# Designing a minibinder against a PrcB family protein

The target was a protease complex subunit PrcB family protein from Eubacterium ventriosum, possibly a single domain of it: KDIDFTVVAEIEMPLEVKQIVEKRKEQPFKVTYSDNQYTYIIIGYGRQNHQDYSIKVNNLYETKNGIYIKTEFQGPKEYSNSENVTYPYIVVKIQQTDKSVIFSE

The starting design was a minibinder of 91 residues: QKKKETVFSLEATNGRPSFTFSMPFPSSSPSSPSFSESDVEFLLLILKILIARGRVKLRYRRAFDDKEVEVDVDEDNAEPVLRYIEALLNR

In silico complex, binder last:
């Protein structure tokens, strides 16, 4: 039921995933991308005026209805004075699946 | 009655690679209008990425009658198809 997953670093992302994140990064978004080997689950939180946000995968599990993922978006513990616009996102990789991904909260 | 939620599925010839684009979470993004100009532009990018590998099957579920629609898309009809879908989803 629980699914093994990897959080994918930017340098390891497929080009197609990089393009999608770059185009949509200013808005919150949810996308899946599947090739012959993997399914990538991509969640962006849009433009932020600070740095040091974190994103945690709280749950990732499979049911007969689909793949359920729950993430948690955590703000910085301390705001810096720098004006660093950031675009927090996470890319999660699992074994390729034809099941729908359901983004739960 | 079914709640409006739009999920687009786009796949290249032979089924891979594929994308699924979920419309916004009910709690984080507005659902009305359910499909914006920026969503059209985003789907056009996805189509450009996939069309480079051949024809693309675009699937979506119409909210008003809950029927799944499948359309074959290429360079020539990509934008007209998305504009048609935009009009349907925003009425």
């Amino acid at each position: 039921k629980d699914i093994d997953f990897t959080v994918v670093a930017e340098i390891e992302m497929p080009l197609e995933v990089k393009q999608i994140v770059e185009k949509r990064k200013e808005q919150p978004f949810k996308v899946t991308y599947s090739d012959n080997q993997y399914t990538y689950i991509i969640i962006g939180y849009g433009r932020q005026n600070h740095q040091d946000y974190s994103i945690k995968v709280n749950n990732l599990y499979e049911t007969k209805n689909g793949i359920y993922i729950k993430t948690e978006f955590q703000g910085p513990k301390e705001y810096s004075n720098s004006e660093n616009v950031t675009y927090p996102y996470i890319v999660v990789k699992i074994q390729q699946t034809d099941k729908s991904v359901i983004f739960s909260e | 009655q079914k709640k409006k939620e739009t999920v687009f599925s786009l796949e290249a010839t032979n089924g891979r690679p594929s994308f699924t684009f979920s419309m916004p979470f009910p709690s984080s993004s507005p659902s009305s209008p359910s499909f914006s100009e920026s969503d059209v532009e985003f789907l056009l990018l996805i189509l450009k990425i996939l069309i480079a590998r051949g024809r693309v099957k675009l699937r979506y579920r119409r909210a008003f009658d809950d029927k799944e629609v499948e359309v074959d898309v290429d360079e020539d009809n990509a934008e007209p198809v998305l504009r048609y879908i935009e009009a349907l989803l925003n009425r």

The site combined an exposed strand edge with a neighbouring helix. Binder residues S18, T20 and S22, in and just before the second strand, formed backbone hydrogen bonds with target S34, T32 and K30, respectively. Binder F19 and F21 covered target I20, Y33, R24 and V31. The binder's first helix laid F42, L45 and I49 against the target helix, flanked by salt bridges from binder D39 to target R24 and from binder R53 to target E16.

All structures and outcomes here were computed, and none was measured in an experiment.

## The helix face

Trial 1 combined F21->D, F42->E and I46->K, and the predicted effect was strongly negative. Both phenylalanines had rested against target R24 and V31, with F42 also reaching I20 and K23, while binder I46 only grazed target I20. The variant could not be placed reliably on the target. Charged groups are costly to bury, which probably made them poor substitutes on this hydrophobic face.

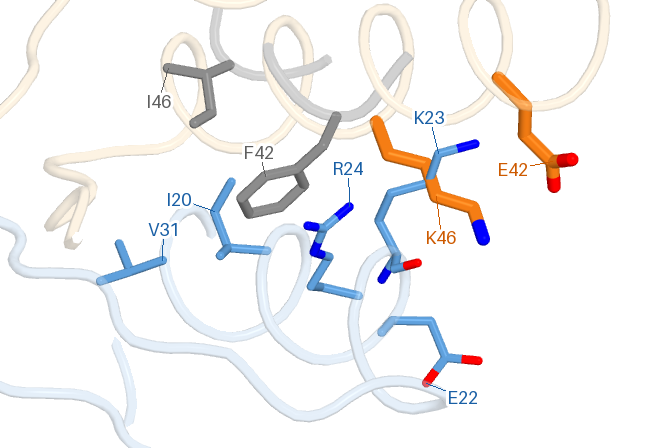
F42->E and I46->K are overlaid on the earlier pose, with old side chains gray, new ones orange and target residues, including I20, K23, R24 and V31, blue. Throughout, dashed lines are the polar contacts of just the one model drawn; the text counts only contacts that most of the models share.

Trial 2 paired E41->L with I46->K and gave a much poorer predicted binder. Binder E41 and I46 had only brushed target K23 and I20, so lost contacts hardly explained why no convincing complex emerged. Lysine at 46, shared with trial 1, may have disturbed hydrophobic packing, but it was never tested alone.

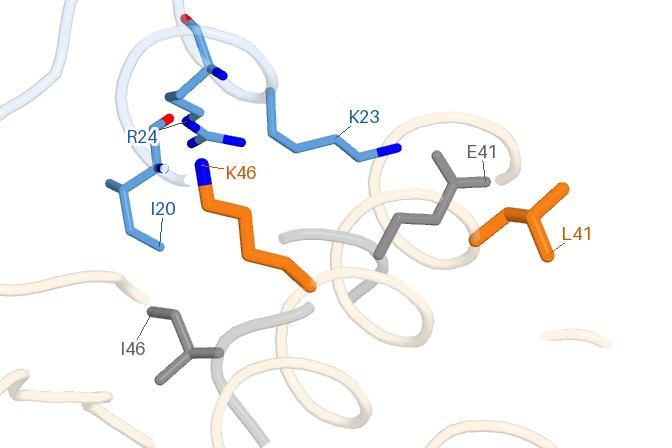
I46->K and E41->L are overlaid on the earlier pose near target I20, K23 and R24.

## The strand edge and its neighbours

In trial 3, S18->A produced a better predicted binder. Alanine kept the backbone hydrogen bond to target S34, which needed no serine hydroxyl. Elsewhere, binder L45 gained contact with target I20, and binder T20 lost a hydrogen bond to target T32 while remaining paired with it. These small changes did not clearly explain the gain. A18 was carried forward.

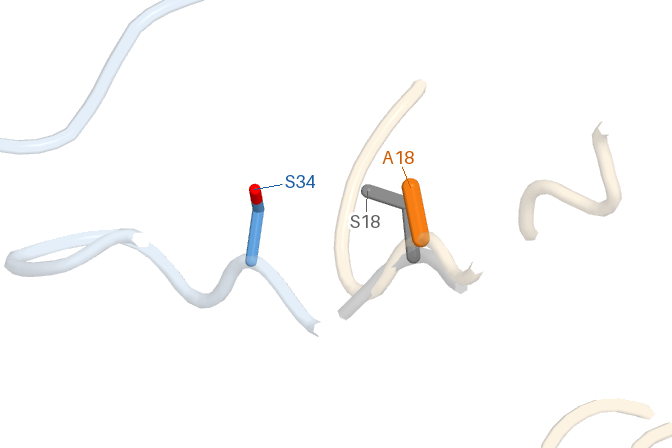
S18->A is shown beside target S34.

Trial 4 made the replacement P24->Y, with a strongly negative predicted effect. The proline had no lasting target contact, whereas tyrosine lay against target K30 and F103. However, the binder shifted. Its K3 and R53 gained packing against target E105 and E16, but its E5 lost a salt bridge to target K30, and its R16 and F21 lost packing against target Q96 and R24. The new contacts apparently did not repay those losses.

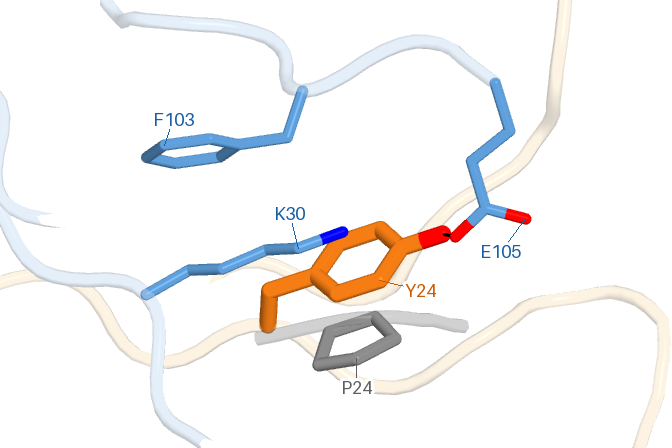
P24->Y is shown near target K30, F103 and E105, with the old binder overlaid on the new pose.

Trial 5 introduced T20->I, S22->N and P80->E, making a far poorer predicted binder. Binder T20 and S22 had paired with target T32 and K30, while P80, in the binder's second helix, had no stable contact. No dependable pose remained. Losing the threonine's side-chain hydrogen bond to T32 may have contributed, though the replacements could not be separated.

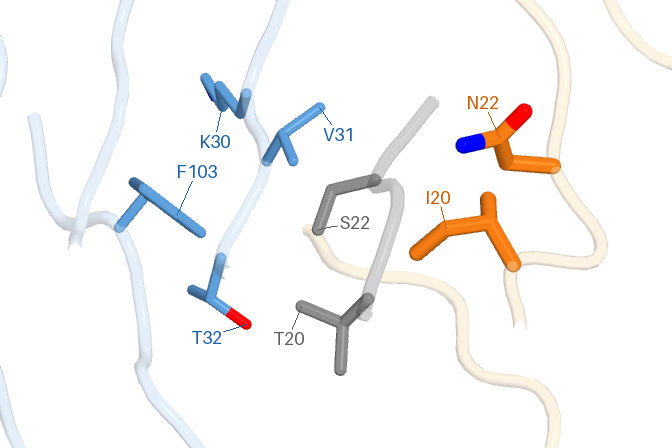
T20->I and S22->N are overlaid on the earlier pose beside target K30, V31, T32 and F103.

For trial 6, with A18->G, D39->E and F42->P, the predicted effect was strongly negative. The old residues had supplied backbone pairing with target S34, the salt bridge to target R24 and central aromatic packing, and the variant's placement was uncertain. Proline was a plausible cause, since it removed the ring and tends to break helices. Glycine could also have loosened the approach to the strand.

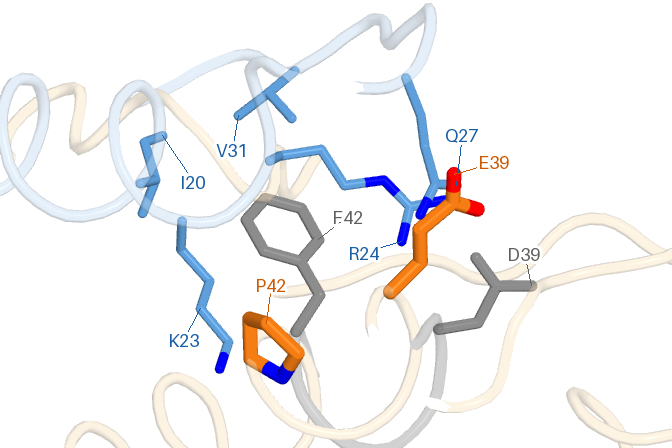
F42->P and D39->E are overlaid on the earlier pose near target I20, K23, R24 and V31.

Trial 7 tested F19->Y, F21->Y and D39->K, and the result was a much poorer predicted binder. Binder F19 had touched target I20 and Y33, while binder F21 and D39 both met target R24. No clear binding arrangement survived. Lysine probably repelled that arginine, and the added hydroxyls may have been buried without partners.

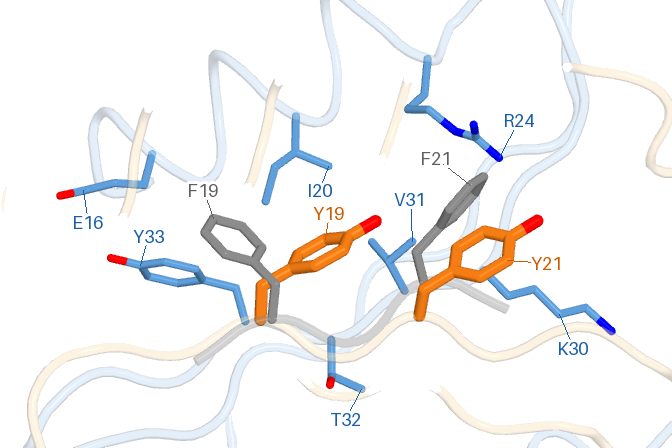
F19->Y and F21->Y are shown among target residues including I20, R24, V31 and Y33.

Trial 8 brought together T20->V, P24->Y and L45->F, and the predicted effect was positive. The strand pairing slid by two residues: binder V20 paired with target S34, where T20 had paired with T32. Unlike proline, binder Y24 paired with the backbone of target K30, packed against K30, V101 and F103, and hydrogen bonded to the V101 backbone. Binder F45 lay against target Q19 and K23, where leucine had met I20 and K23. Binder F21 gained target I20, while binder R16 let go of target N36 and Q96.

Since P24->Y alone had been strongly unfavorable, its value apparently depended on its companions, perhaps through the new strand alignment. All three replacements entered the best design so far.

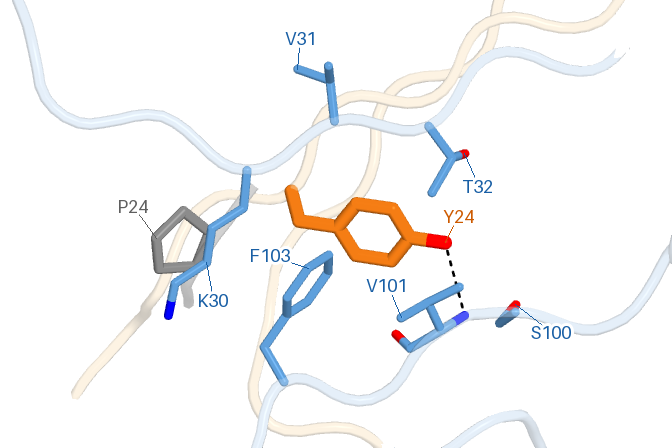
P24->Y is shown near target K30, V101 and F103, with the old binder overlaid on the new pose.

In trial 9, V20->I and F45->V yielded a far poorer predicted binder. Isoleucine lost the backbone pairing with target S34 and only skimmed T32, Y33 and D98. Valine at 45 still reached target K23 but no longer Q19. Extra bulk on the strand, reduced coverage by the helix, or both could have been responsible.

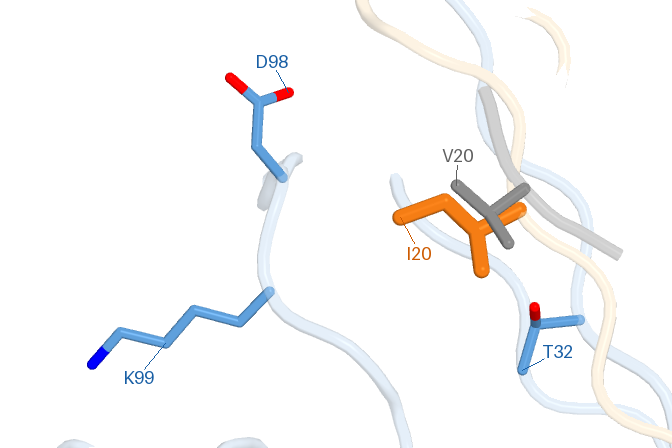
V20->I is shown near target T32, D98 and K99, with the old binder overlaid on the new pose.

## The flanking loops

Trial 10, A18->P, had a negative predicted effect. Both residues made only glancing contact with target S34 and D35, and binder F42 even gained packing against target I20. The contacts did not explain the decline, although proline may have constrained the loop unfavorably.

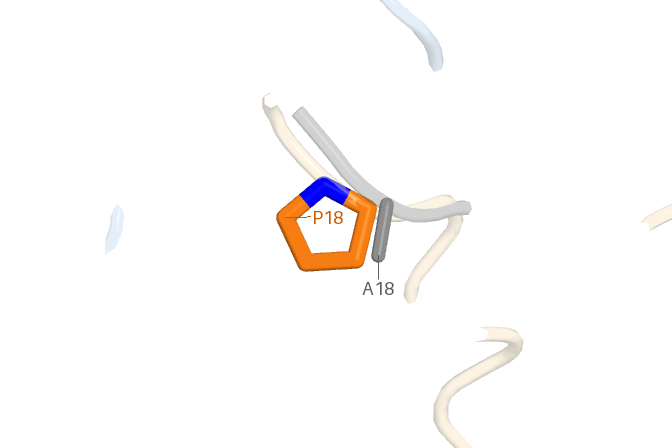
A18->P is shown with no target residue near enough to draw.

With K2->P and T6->D, trial 11 gave a better predicted binder. The lysine had made no persistent contact, but proline settled against target Y68 and I102, a nonpolar surface suited to its ring. Binder position 6 had no steady partner before or after. The new packing was the likelier explanation, though neither replacement was isolated, and both were kept.

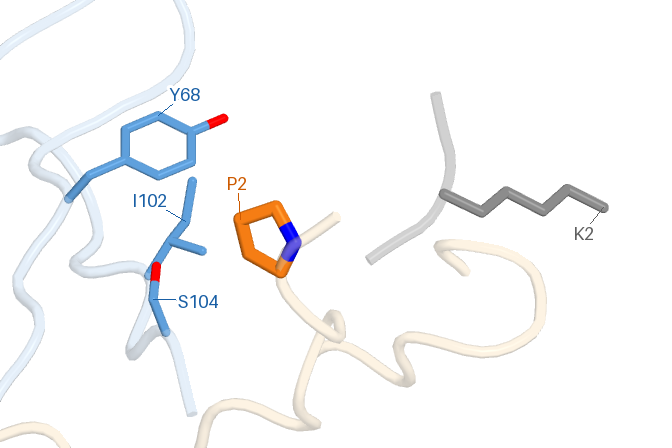
K2->P is shown near target Y68, I102 and S104, with the old binder overlaid on the new pose.

## The aromatic contacts and the polar rim

Trial 12 combined Y24->G and F42->E, and the predicted effect was strongly negative. Glycine removed the ring that had covered target K30, V101 and F103. Glutamate replaced the ring lying on target K23 and R24, and the variant found no reliable pose. Although those target residues are positively charged, their long carbon chains may have suited an aromatic partner better than an acid.

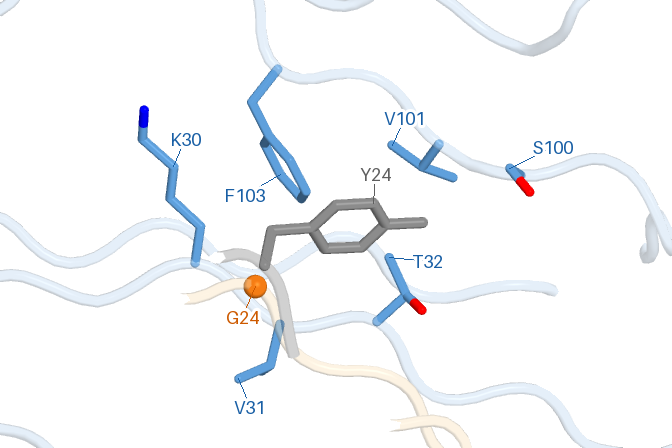
Y24->G is shown with target residues including K30, V101 and F103.

Trial 13 made M23->Y and F42->W, giving a much poorer predicted binder. Tyrosine kept the methionine's contact with target V31 and added a hydrogen bond to target R24. Tryptophan extended beyond target K23 and R24 to I20, F29 and V31, but binder E41 lost its salt bridge to K23. That loss, or crowding by the larger rings, may have outweighed the added contacts.

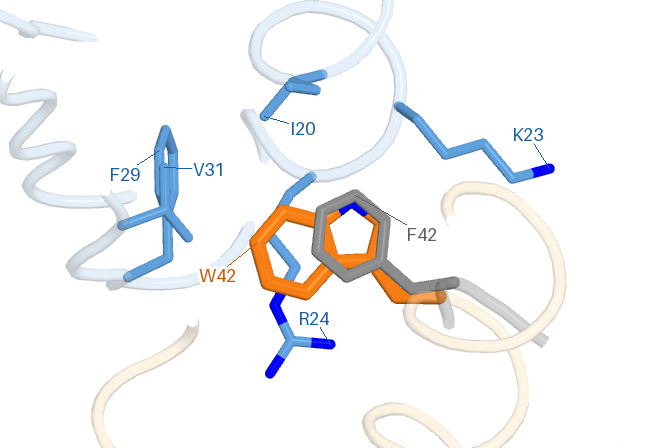
F42->W is shown against target I20, K23, R24, F29 and V31.

In trial 14, A18->W, E41->L and I49->S had a large negative predicted effect. Binder E41 had formed the salt bridge to target K23, and binder I49 had packed against target Q19. Leucine lacks the charge and serine the bulk for those roles, while tryptophan may have crowded a loop where alanine only grazed target S34, D35 and N36. With no trustworthy pose, these explanations remained tentative.

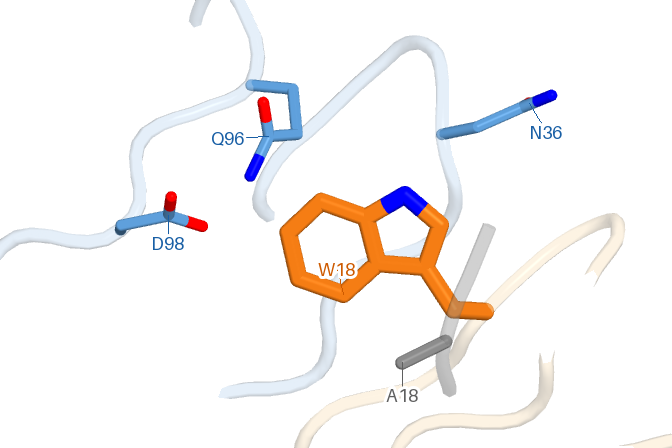
A18->W is shown near target N36, Q96 and D98.

Trial 15 paired E5->D with S22->K, and the predicted effect was positive. The shorter acid preserved the salt bridge to target K30. Lysine kept the serine's backbone pairing with target T32 and added hydrogen bonds to target S100 and the D98 backbone. Binder K4 and Y24 also gained packing against target I102 and S100, respectively. Lysine's reach plausibly helped, though it was not tested alone. Both replacements joined the best design so far.

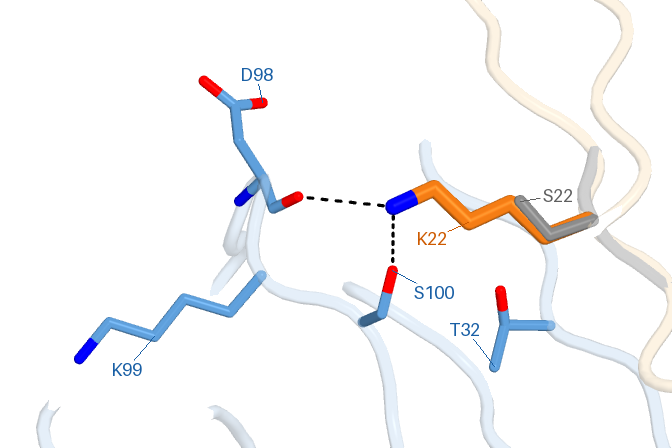
S22->K is shown beside target T32, D98, K99 and S100.

Trial 16 introduced D39->N, F42->L and R53->Y and produced a far poorer predicted binder. The replacements removed the charges that had paired with target R24 and E16 and shrank the side chain covering target K23 and R24. The complex could no longer be modelled with confidence, perhaps because the helix lost support at both ends and in the middle.

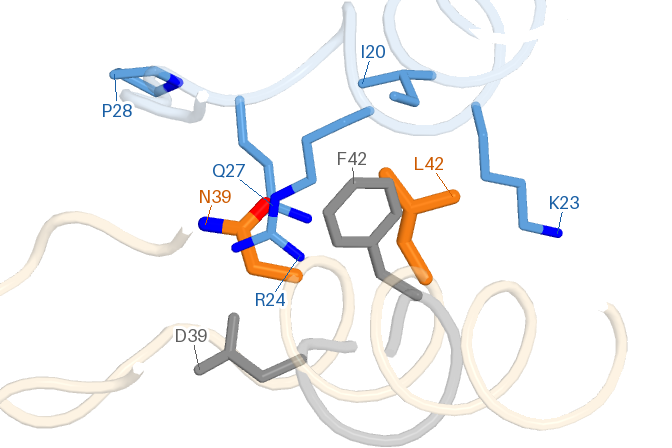
F42->L and D39->N are overlaid on the earlier pose near target I20, K23, R24 and Q27.

## The whole interface

The best design overall came from trial 15 and was a far better predicted binder than the start. It carried K2->P, E5->D, T6->D, S18->A, T20->V, S22->K, P24->Y and L45->F.

Its sequence was: QPKKDDVFSLEATNGRPAFVFKMYFPSSSPSSPSFSESDVEFLLFILKILIARGRVKLRYRRAFDDKEVEVDVDEDNAEPVLRYIEALLNR

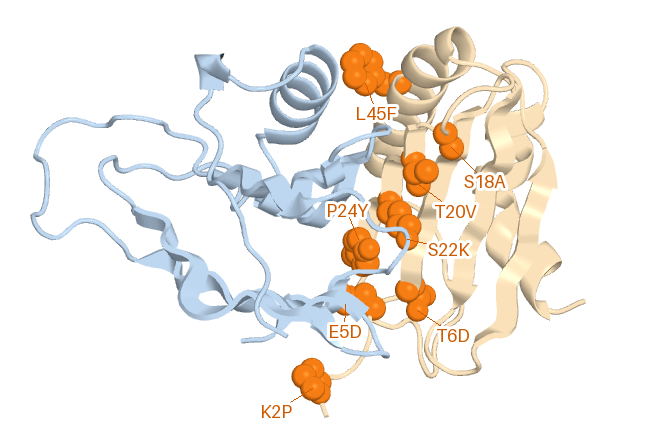
The final complex shows the target in pale blue and the binder in pale orange, with side chains changed from the start as orange spheres.

The predictions favored a binder strand paired with target S34, T32 and K30 through a compact valine at 20, a long hydrogen bond donor at 22 and tyrosine at 24. That tyrosine reached target V101 and F103, but was favorable only when introduced with V20 and F45. Nonpolar binder F21 and M23 covered target V31, proline at 2 met target Y68, and an acid at 5 paired with target K30.

On the binder helix, the predictions favored phenylalanines at 42 and 45 and hydrophobic residues at 46 and 49. Around them, binder D39, E41 and R53 complemented target R24, K23 and E16. Mostly on the evidence of combined replacements, the predictions argued against charging the hydrophobic face, giving up those salt bridges, resizing F42, or placing proline at 18 or 42.